Designing an antibody Fv against a Prevotella thioredoxin

The target is a thiol-disulfide isomerase or thioredoxin from an unclassified Prevotella, possibly a single domain of it: MKTIRNIYALLLCLLMMGCSSINEDNDVVERIVVGDHVPSFSVGVVDHGAPATFSTSHLTGETVIVFFSTKCGDCKRELPELNDYYLRHKDDPGFQMVAISRAEGEELVAPFWEEYGLEIPYSAQTDRHVYDLFASSIIPRVYFVSAQGIVTRVLIENFEVGE

The starting Fv, numbered sequentially along each chain: VH: DVKLVESGGGLVKLGGSLKLSCAASGFTFSSDWMSWVRQTPEKRLELVAVILRGGRTTYYPDTVKGRFTISRDNAQNTLYLQMSSLKSEDTALYYCAREPYGKSGYVIYWGQGTTLTVSS VL: DVVMTQTPLSLPVSLGDQASISCRSSQSLVSILGIHYLHWYLQKPGQSPKLLIYKASNRESGVPDRFSGSGSGTDFTLKISRVEAEDLGVYFCSQSRYYPTTFGGGTKLEIK

The two are predicted to dock like this:
Amino acid sequence: MKTIRNIYALLLCLLMMGCSSINEDNDVVERIVVGDHVPSFSVGVVDHGAPATFSTSHLTGETVIVFFSTKCGDCKRELPELNDYYLRHKDDPGFQMVAISRAEGEELVAPFWEEYGLEIPYSAQTDRHVYDLFASSIIPRVYFVSAQGIVTRVLIENFEVGE
Amino acid sequence: DVKLVESGGGLVKLGGSLKLSCAASGFTFSSDWMSWVRQTPEKRLELVAVILRGGRTTYYPDTVKGRFTISRDNAQNTLYLQMSSLKSEDTALYYCAREPYGKSGYVIYWGQGTTLTVSS
Amino acid sequence: DVVMTQTPLSLPVSLGDQASISCRSSQSLVSILGIHYLHWYLQKPGQSPKLLIYKASNRESGVPDRFSGSGSGTDFTLKISRVEAEDLGVYFCSQSRYYPTTFGGGTKLEIK
């Protein structure tokens, strides 16, 4: 009985692709943690209205990767502060910073950048493929990456610890 | 010197309308977020509206949403508050407020205010 | 909406005393960036409010160093190390982590 149920659950997961395990959820929210190598990706970005490219294969200094949505309340508060960080460091040797949307195209991101006065280079991704390399849920997310491609710091939603 | 000068306050009947203005100078008005904050007769402070630098994005608490409209004219360095369907609880001193770049939502400069009185 | 509770409502002092004002929020004001979205204003008699402290502990330009802010999470304190006559008025805390921005009810600093 237990063996038959496990086989049936396994077959169902294979047919439905991406389903959760019936017995133990393997919903890993944090796919990338401090100490990990940053996932490989390359995206087009908009930098002060001009097209450019960002790639994790060519890191030259401290690199900051921000995941956001224009509809996210926490993102609306934190992006201006992240923009200040960008402005303080943008001329540091090898420094790079990119803000990557989670399933939001240019038609939403570009007006948002203008209204919020943001200067961080952004990549308007219409799907969540890049985001999914790092995590399964929760925005905003900020990943600090060394020139060697090692994640040195992760900032995600704060909650009361030890309450 | 930064200067925010509110005008257009007065006595209005219940259900009436009034438009407030704020003339700004001494800073780059078109770069900053602006807001209206009111102080009730009981001296409580309440956010009324926020407008982002380009004027396309606005924010209202539920107490005024649908009745008040914030707008700005960046060419004339002027902030506006159009108020309608006025209620007795709208009686207050209305401040024009400057929030440079919208950082953290705090006000770095307050005008002197203009008084709205709503009478029955 | 985030409720901001200030205590005391009235704080009578003698000039030269230390003063301490408490502000408590109904939700945590700390963000993922470690920013405390808590601010302090002083409204002197007959004047509009003026910013004293932003982001819990940062003094605005021109604010004397006898003013200090501290706190974390939901509990915040404004201290004045030596009260001067120019410090008298109503103190308001404000939070900006959650829209709409909300204010405490005020603390009146007054002479005994």

All structures and binding changes here are computed rather than measured, and reflect how a structure prediction model rates each variant's interface.

What does VL I32→V do, given that the isoleucine rests against target P140, L155, I156 and E157?

It is predicted to weaken binding, so the starting design remains the parent. Valine keeps target L155, I156 and E157 and picks up E78, but loses P140. The shorter side chain probably fills this largely hydrophobic patch less well.

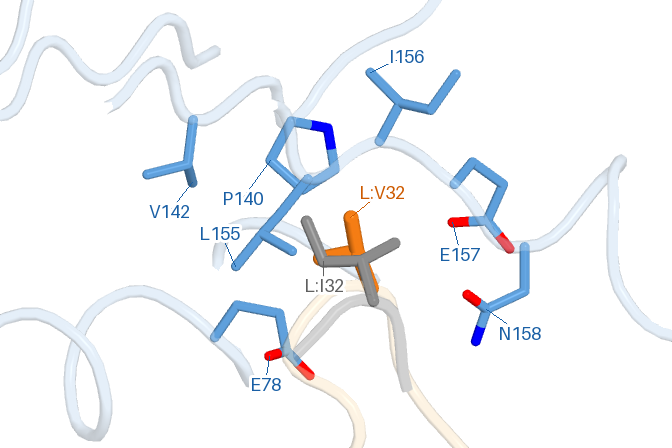
VL I32→V near target P140, L155, I156 and E157, with the old side chain gray, the new one orange and target residues blue. The close-ups each come from a single predicted structure, whose polar contacts are dashed; the description keeps to bonds found in a majority of the models.

VL R97 lies against target R77 and makes a backbone hydrogen bond with it. How does VL R97→F fare?

The modelled interaction gets stronger, and this variant becomes the parent. Phenylalanine contacts target R77 and E78, and probably helps by covering them without placing one positive charge beside another. Elsewhere, VH W33 gains contact with target P80, while VL S31 and Y37 lose their hydrogen bonds to target E78.

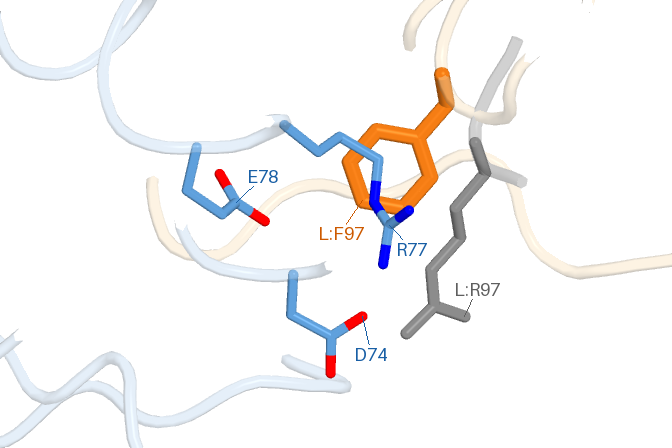
VL R97→F beside target D74, R77 and E78.

What about VH G54→R / VL S31→H, where the glycine grazes target E115 and the serine hydrogen-bonds to target E81?

The pair ranks far worse than the parent. The Fv cannot be placed reliably, leaving no new contacts to interpret. Either larger side chain might crowd the interface, but their effects cannot be separated.

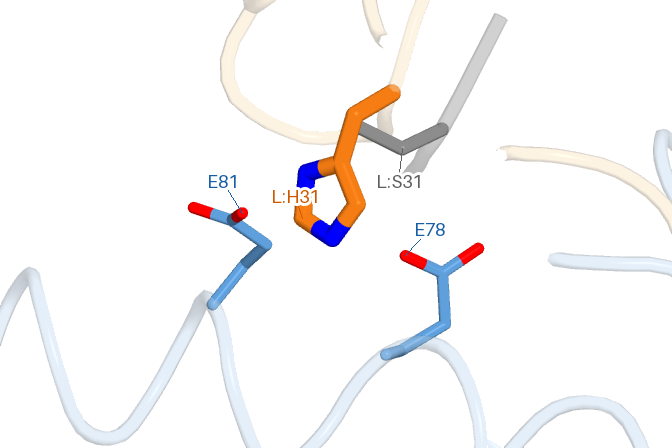
VL S31→H with target E78 and E81.

VH L52 sits against target E115 and Y116, and VL I35 against target E81. What follows from VH L52→I / VL I35→T?

Together they are predicted to impair binding. The new isoleucine keeps the same partners and the threonine hydrogen-bonds to target E81, but VH R56 loses its salt bridge to target E115, and VH contacts with target P80 and G117 disappear. Those losses may outweigh the new bond, though neither mutation can be singled out.

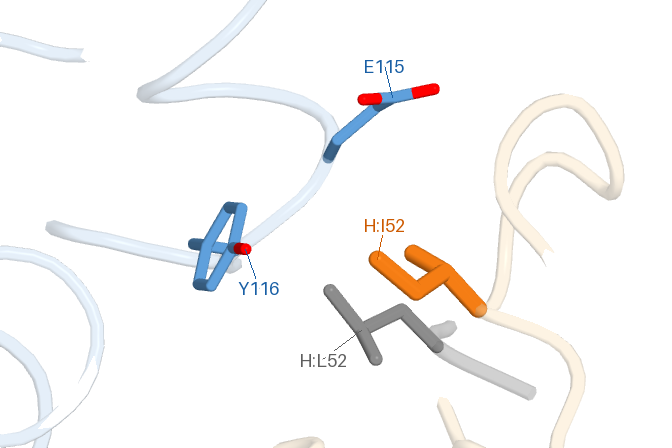
VH L52→I next to target E115 and Y116.

VL L33 contacts target E81, L82, Y85 and F144, with a backbone hydrogen bond to E81. What happens with VL L33→G?

Predicted binding weakens sharply. Glycine makes no lasting contact with the target, and the Fv adopts a different pose. This suggests that the leucine anchors its loop on a partly hydrophobic surface.

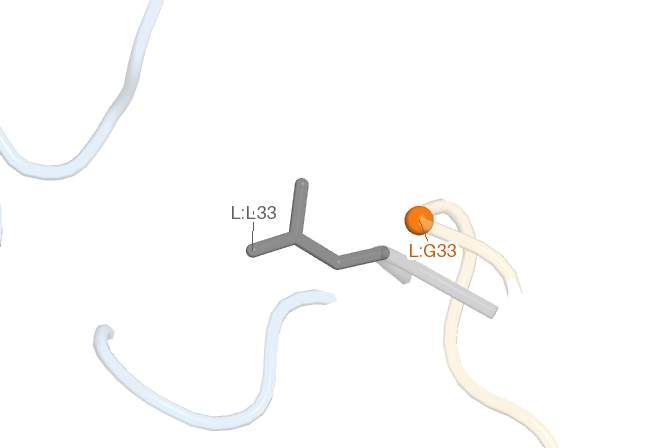
VL L33→G, with parent and variant superimposed.

How does VL L33→V compare, putting a smaller hydrophobic residue where leucine meets target E81, L82, Y85 and F144?

It too ranks far worse than the parent, and no dependable pose emerges. Hydrophobicity alone seems insufficient: valine is shorter and branches closer to the backbone, so it may lack the necessary reach and shape.

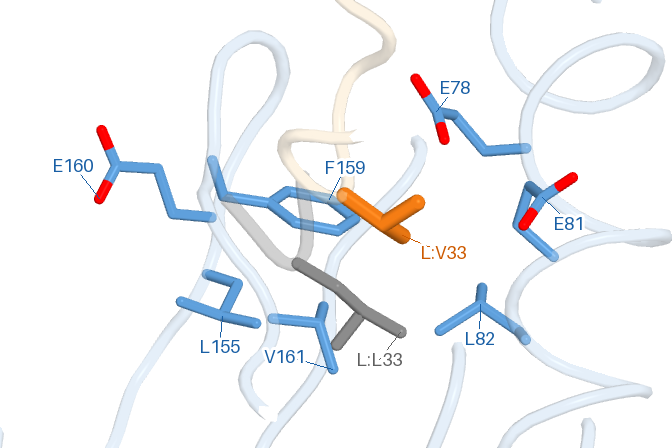
VL L33→V among target E78, E81, L82 and L155.

And VL L33→Y / VL G34→L, which replaces that same leucine along with a glycine that has no stable target contact?

The modelled interaction becomes much weaker, and the binding geometry is uncertain. Tyrosine may be too bulky for the leucine's site, or the loop may need glycine's flexibility. This variant cannot distinguish the two.

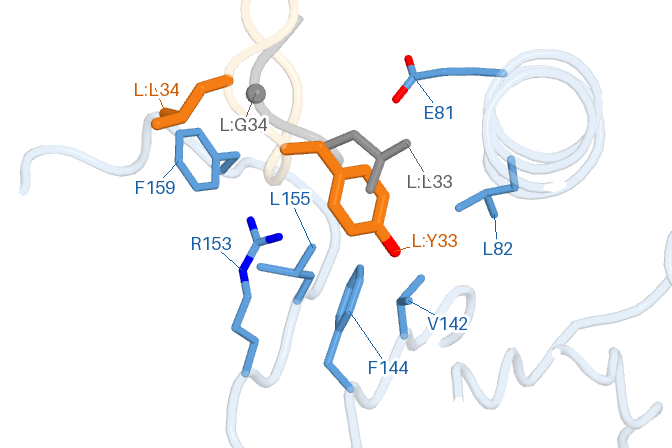
VL L33→Y / VL G34→L overlaid on the parent's pose, near target E81, L82, F144 and L155.

VH G55 only brushes target E115. Does VH G55→K make a difference?

Predicted binding is about the same, and the parent is kept. Lysine also makes only glancing contact with target E115, so the opposite charges apparently form no useful pair.

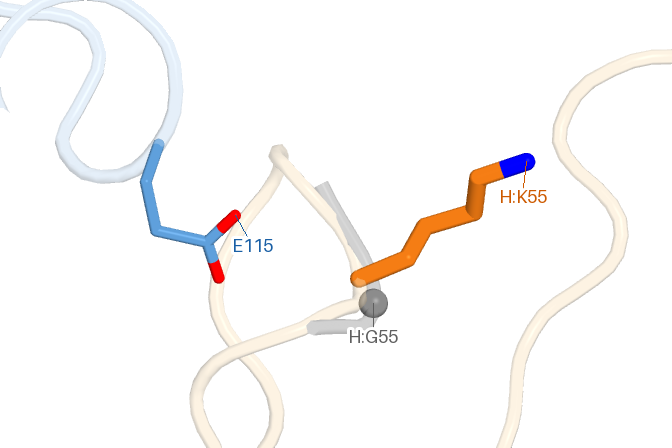
VH G55→K beside target E115.

VH R56 lies along target E115, forming a salt bridge and a backbone hydrogen bond. What comes of VH R56→Y / VL L33→Y, which also replaces the leucine next to target L82?

This variant ranks far worse and yields no trustworthy pose. Tyrosine cannot supply the salt bridge, but every earlier variant that replaces VL L33 also fares badly, so the VH mutation's share is unknown.

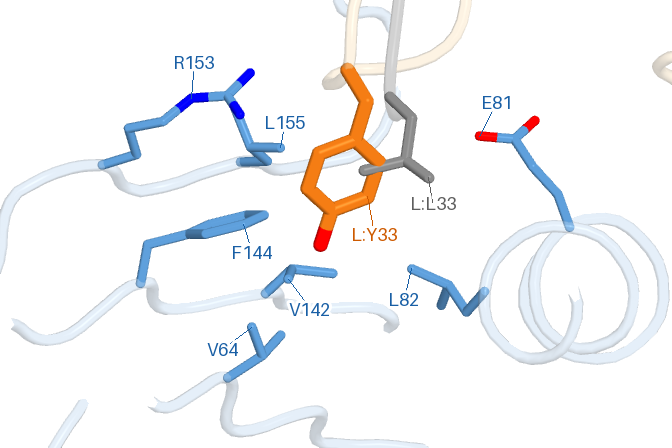
VL L33→Y overlaid on the parent's pose, with target E81, L82, V142 and F144.

VH W33 touches target P80 and Y116, while VH L52 touches target E115 and Y116. What is the effect of VH W33→F / VH L52→G?

The pair is predicted to improve binding, and both mutations are carried forward. Phenylalanine keeps target Y116, and glycine only skims E115. VH R53 now reaches target Y116, VH R56 reaches target P111, and VL S31 regains its hydrogen bond to target E78, although the VH R56 salt bridge and some VH hydrogen bonds go. Smaller side chains may let the neighboring loop settle differently, but neither mutation earns the credit alone.

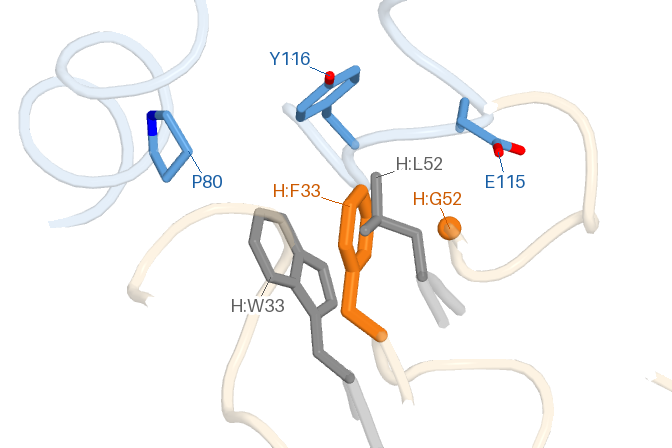
VH W33→F / VH L52→G with target P80, E115 and Y116.

What does VH G55→S / VL S96→M change, when the old residues make only marginal contact with target E115 and R77, respectively?

The ranking hardly moves, so the parent stays. Serine remains at the fringe of target E115, and methionine finds no consistent partner. Gains by VH Y101 at target N83, L87 and G117 may offset losses by VL residues 31 to 33.

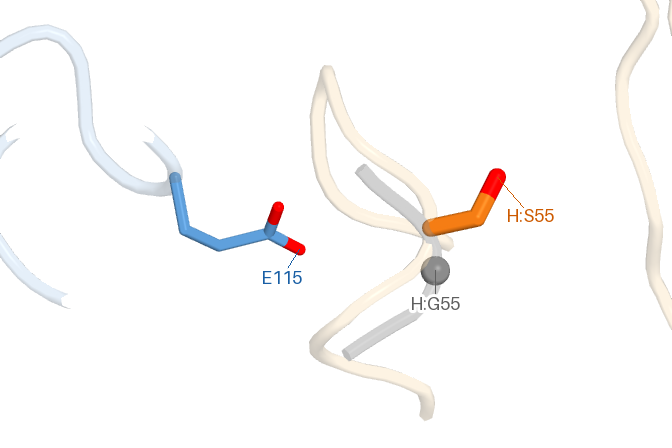
VH G55→S near target E115.

VL I35 leans on target E81. How does the interface respond to VL I35→Y?

The mutation is predicted to weaken binding greatly. Tyrosine still contacts target E81, but VL S31 and L33 lose target E78 as VL I32 gains it, and VH R56 loses target P111. The ring may disturb the loop's fit, though the contacts do not clearly explain so large a drop.

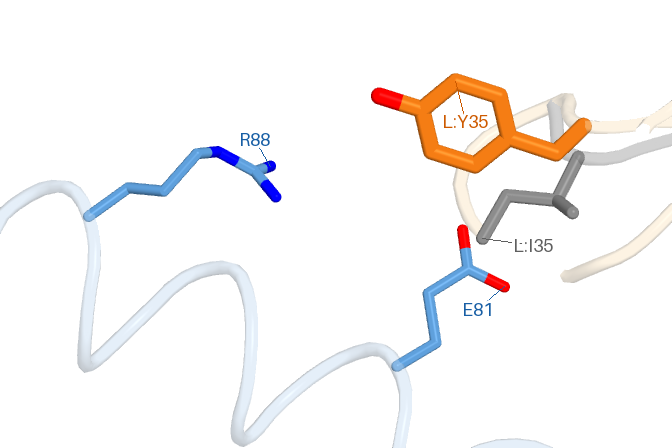
VL I35→Y with target E81 and R88.

VH R53 spans target E115, Y116 and G117, and VH G55 sits at the edge of E115. Where does VH R53→I / VH G55→D rank?

It ranks far worse than the parent, with no reliable placement of the Fv. Removing a positive charge and adding a negative one near target E114 and E115 plausibly causes repulsion, and losing arginine's reach may also matter.

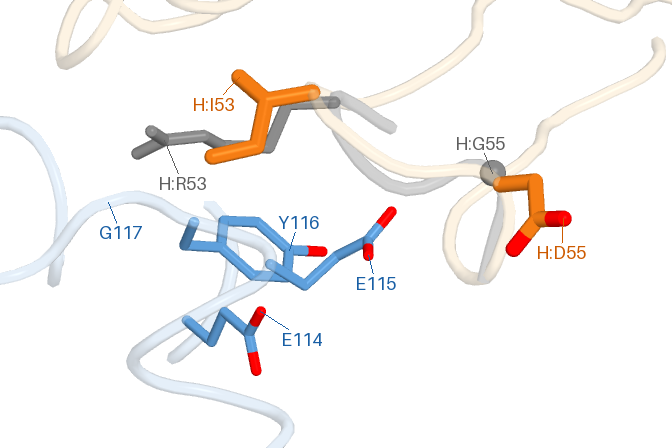
VH R53→I / VH G55→D beside target E114, E115, Y116 and G117.

VH K103 lies against target K76 and R77, close to the arginine's positive charge. What does the charge reversal VH K103→D bring?

The modelled interaction gets far weaker, and the pose is unresolved. Aspartate looks complementary to these basic residues, so local charge does not explain the result. Lysine's length, or its charge near an otherwise acidic surface, may count for more.

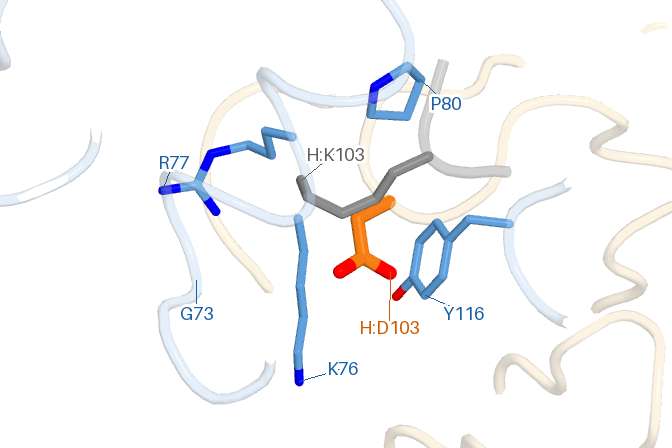
VH K103→D near target K76, R77, P80 and Y116.

What about VL I32→M, at the isoleucine that contacts target P140, L155, I156 and E157?

It is predicted to strengthen binding, and the variant becomes the parent. Methionine keeps those partners, adds target E78 and V142, and makes a backbone hydrogen bond with E157. A longer, flexible side chain probably fills the patch more fully, consistent with the poorer showing of valine.

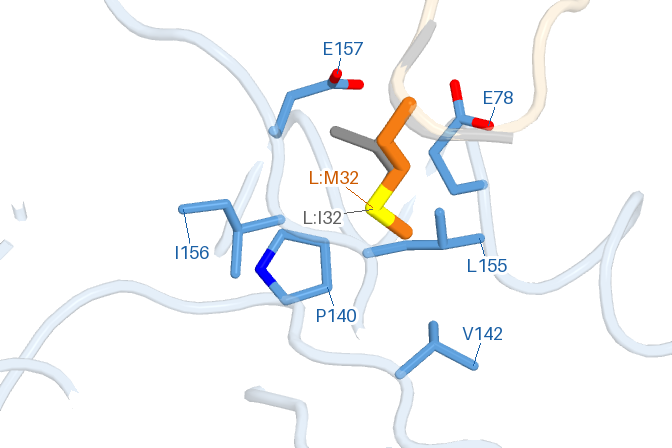
VL I32→M among target E78, P140, V142, L155, I156 and E157.

VH F33 rests on target Y116, and VH K103 now just grazes target P80. How does VH F33→W / VH K103→L turn out?

The pair is predicted to impair binding severely. Tryptophan contacts target E115 and Y116 and hydrogen-bonds to the E115 backbone, while leucine scarcely reaches K76 and Y116. VH G55 and R56 each lose an interaction with target E115. The larger ring may displace their loop, but losing the lysine could also be responsible.

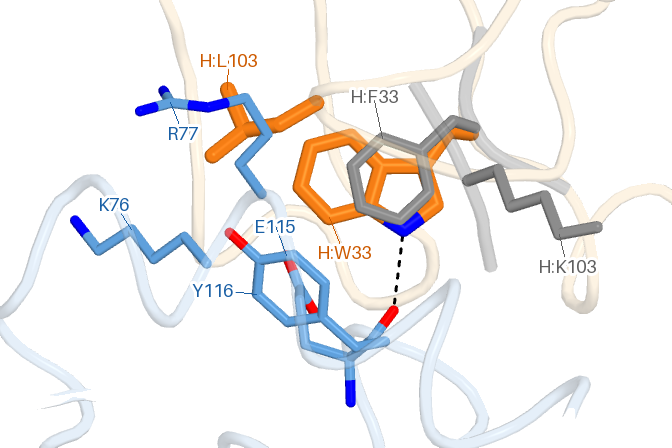
VH F33→W / VH K103→L with parent and variant superimposed, near target K76, R77, E115 and Y116.

What happens when VH F33→M replaces the ring lying against target Y116?

The variant ranks far worse and is not kept. Methionine still touches target Y116, but the pose shifts. Despite new VH contacts, VH R56 loses target P111, and VL S31 and M32 lose their hydrogen bonds to target E78 and E157. A rigid ring may help hold the orientation that suits both chains.

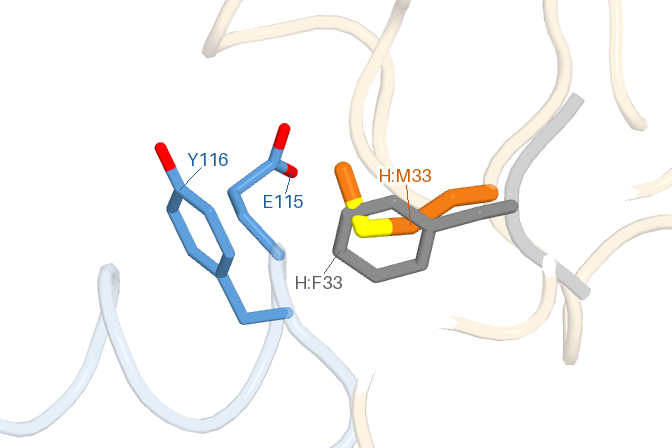
VH F33→M with parent and variant superimposed, beside target E115 and Y116.

Which design ranks best overall?

It carries VH W33→F / VH L52→G / VL I32→M / VL R97→F, ranks far better than the start, and has a confidently predicted interface. Its sequence is: VH: DVKLVESGGGLVKLGGSLKLSCAASGFTFSSDFMSWVRQTPEKRLELVAVIGRGGRTTYYPDTVKGRFTISRDNAQNTLYLQMSSLKSEDTALYYCAREPYGKSGYVIYWGQGTTLTVSS VL: DVVMTQTPLSLPVSLGDQASISCRSSQSLVSMLGIHYLHWYLQKPGQSPKLLIYKASNRESGVPDRFSGSGSGTDFTLKISRVEAEDLGVYFCSQSFYYPTTFGGGTKLEIK

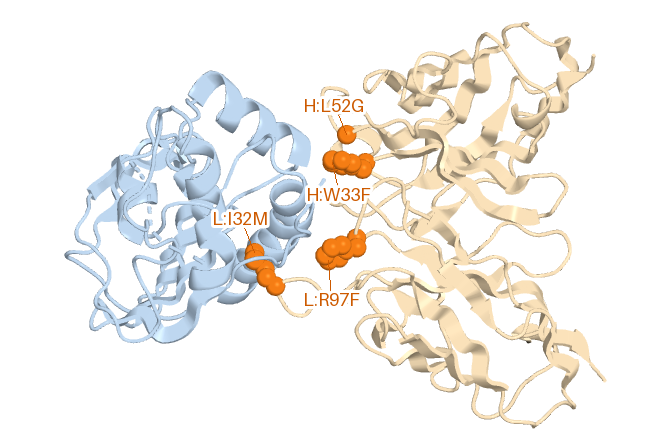
The final complex, with the target pale blue, the binder pale orange and side chains that differ from the start as orange spheres.

What does this target want from a binder?

On VL, the predictions favor well-fitted hydrophobic side chains: methionine at 32 for the patch around target P140, V142 and L155, leucine at 33 against target L82, and isoleucine at 35 against target E81. Beside target R77, they prefer phenylalanine to arginine at VL 97. Polar support comes from VL S31 and Y37, which hydrogen-bond to target E78, and VL K55, which pairs with target E81.

On VH, they favor phenylalanine at 33 against target Y116, together with glycine at 52. VH residues 53 to 57 hold target E115 largely through backbone hydrogen bonds, with arginines at 53 and 56 covering the nearby surface. VH 55 tolerates lysine or serine without predicted gain.

The predictions argue against replacing VL L33, shortening VL 32, putting tyrosine at VL 35 or methionine at VH 33, and making the VH loop beside target E115 more acidic. They also favor keeping VH K103, since both variants that replace it rank far worse, although one carries a second mutation.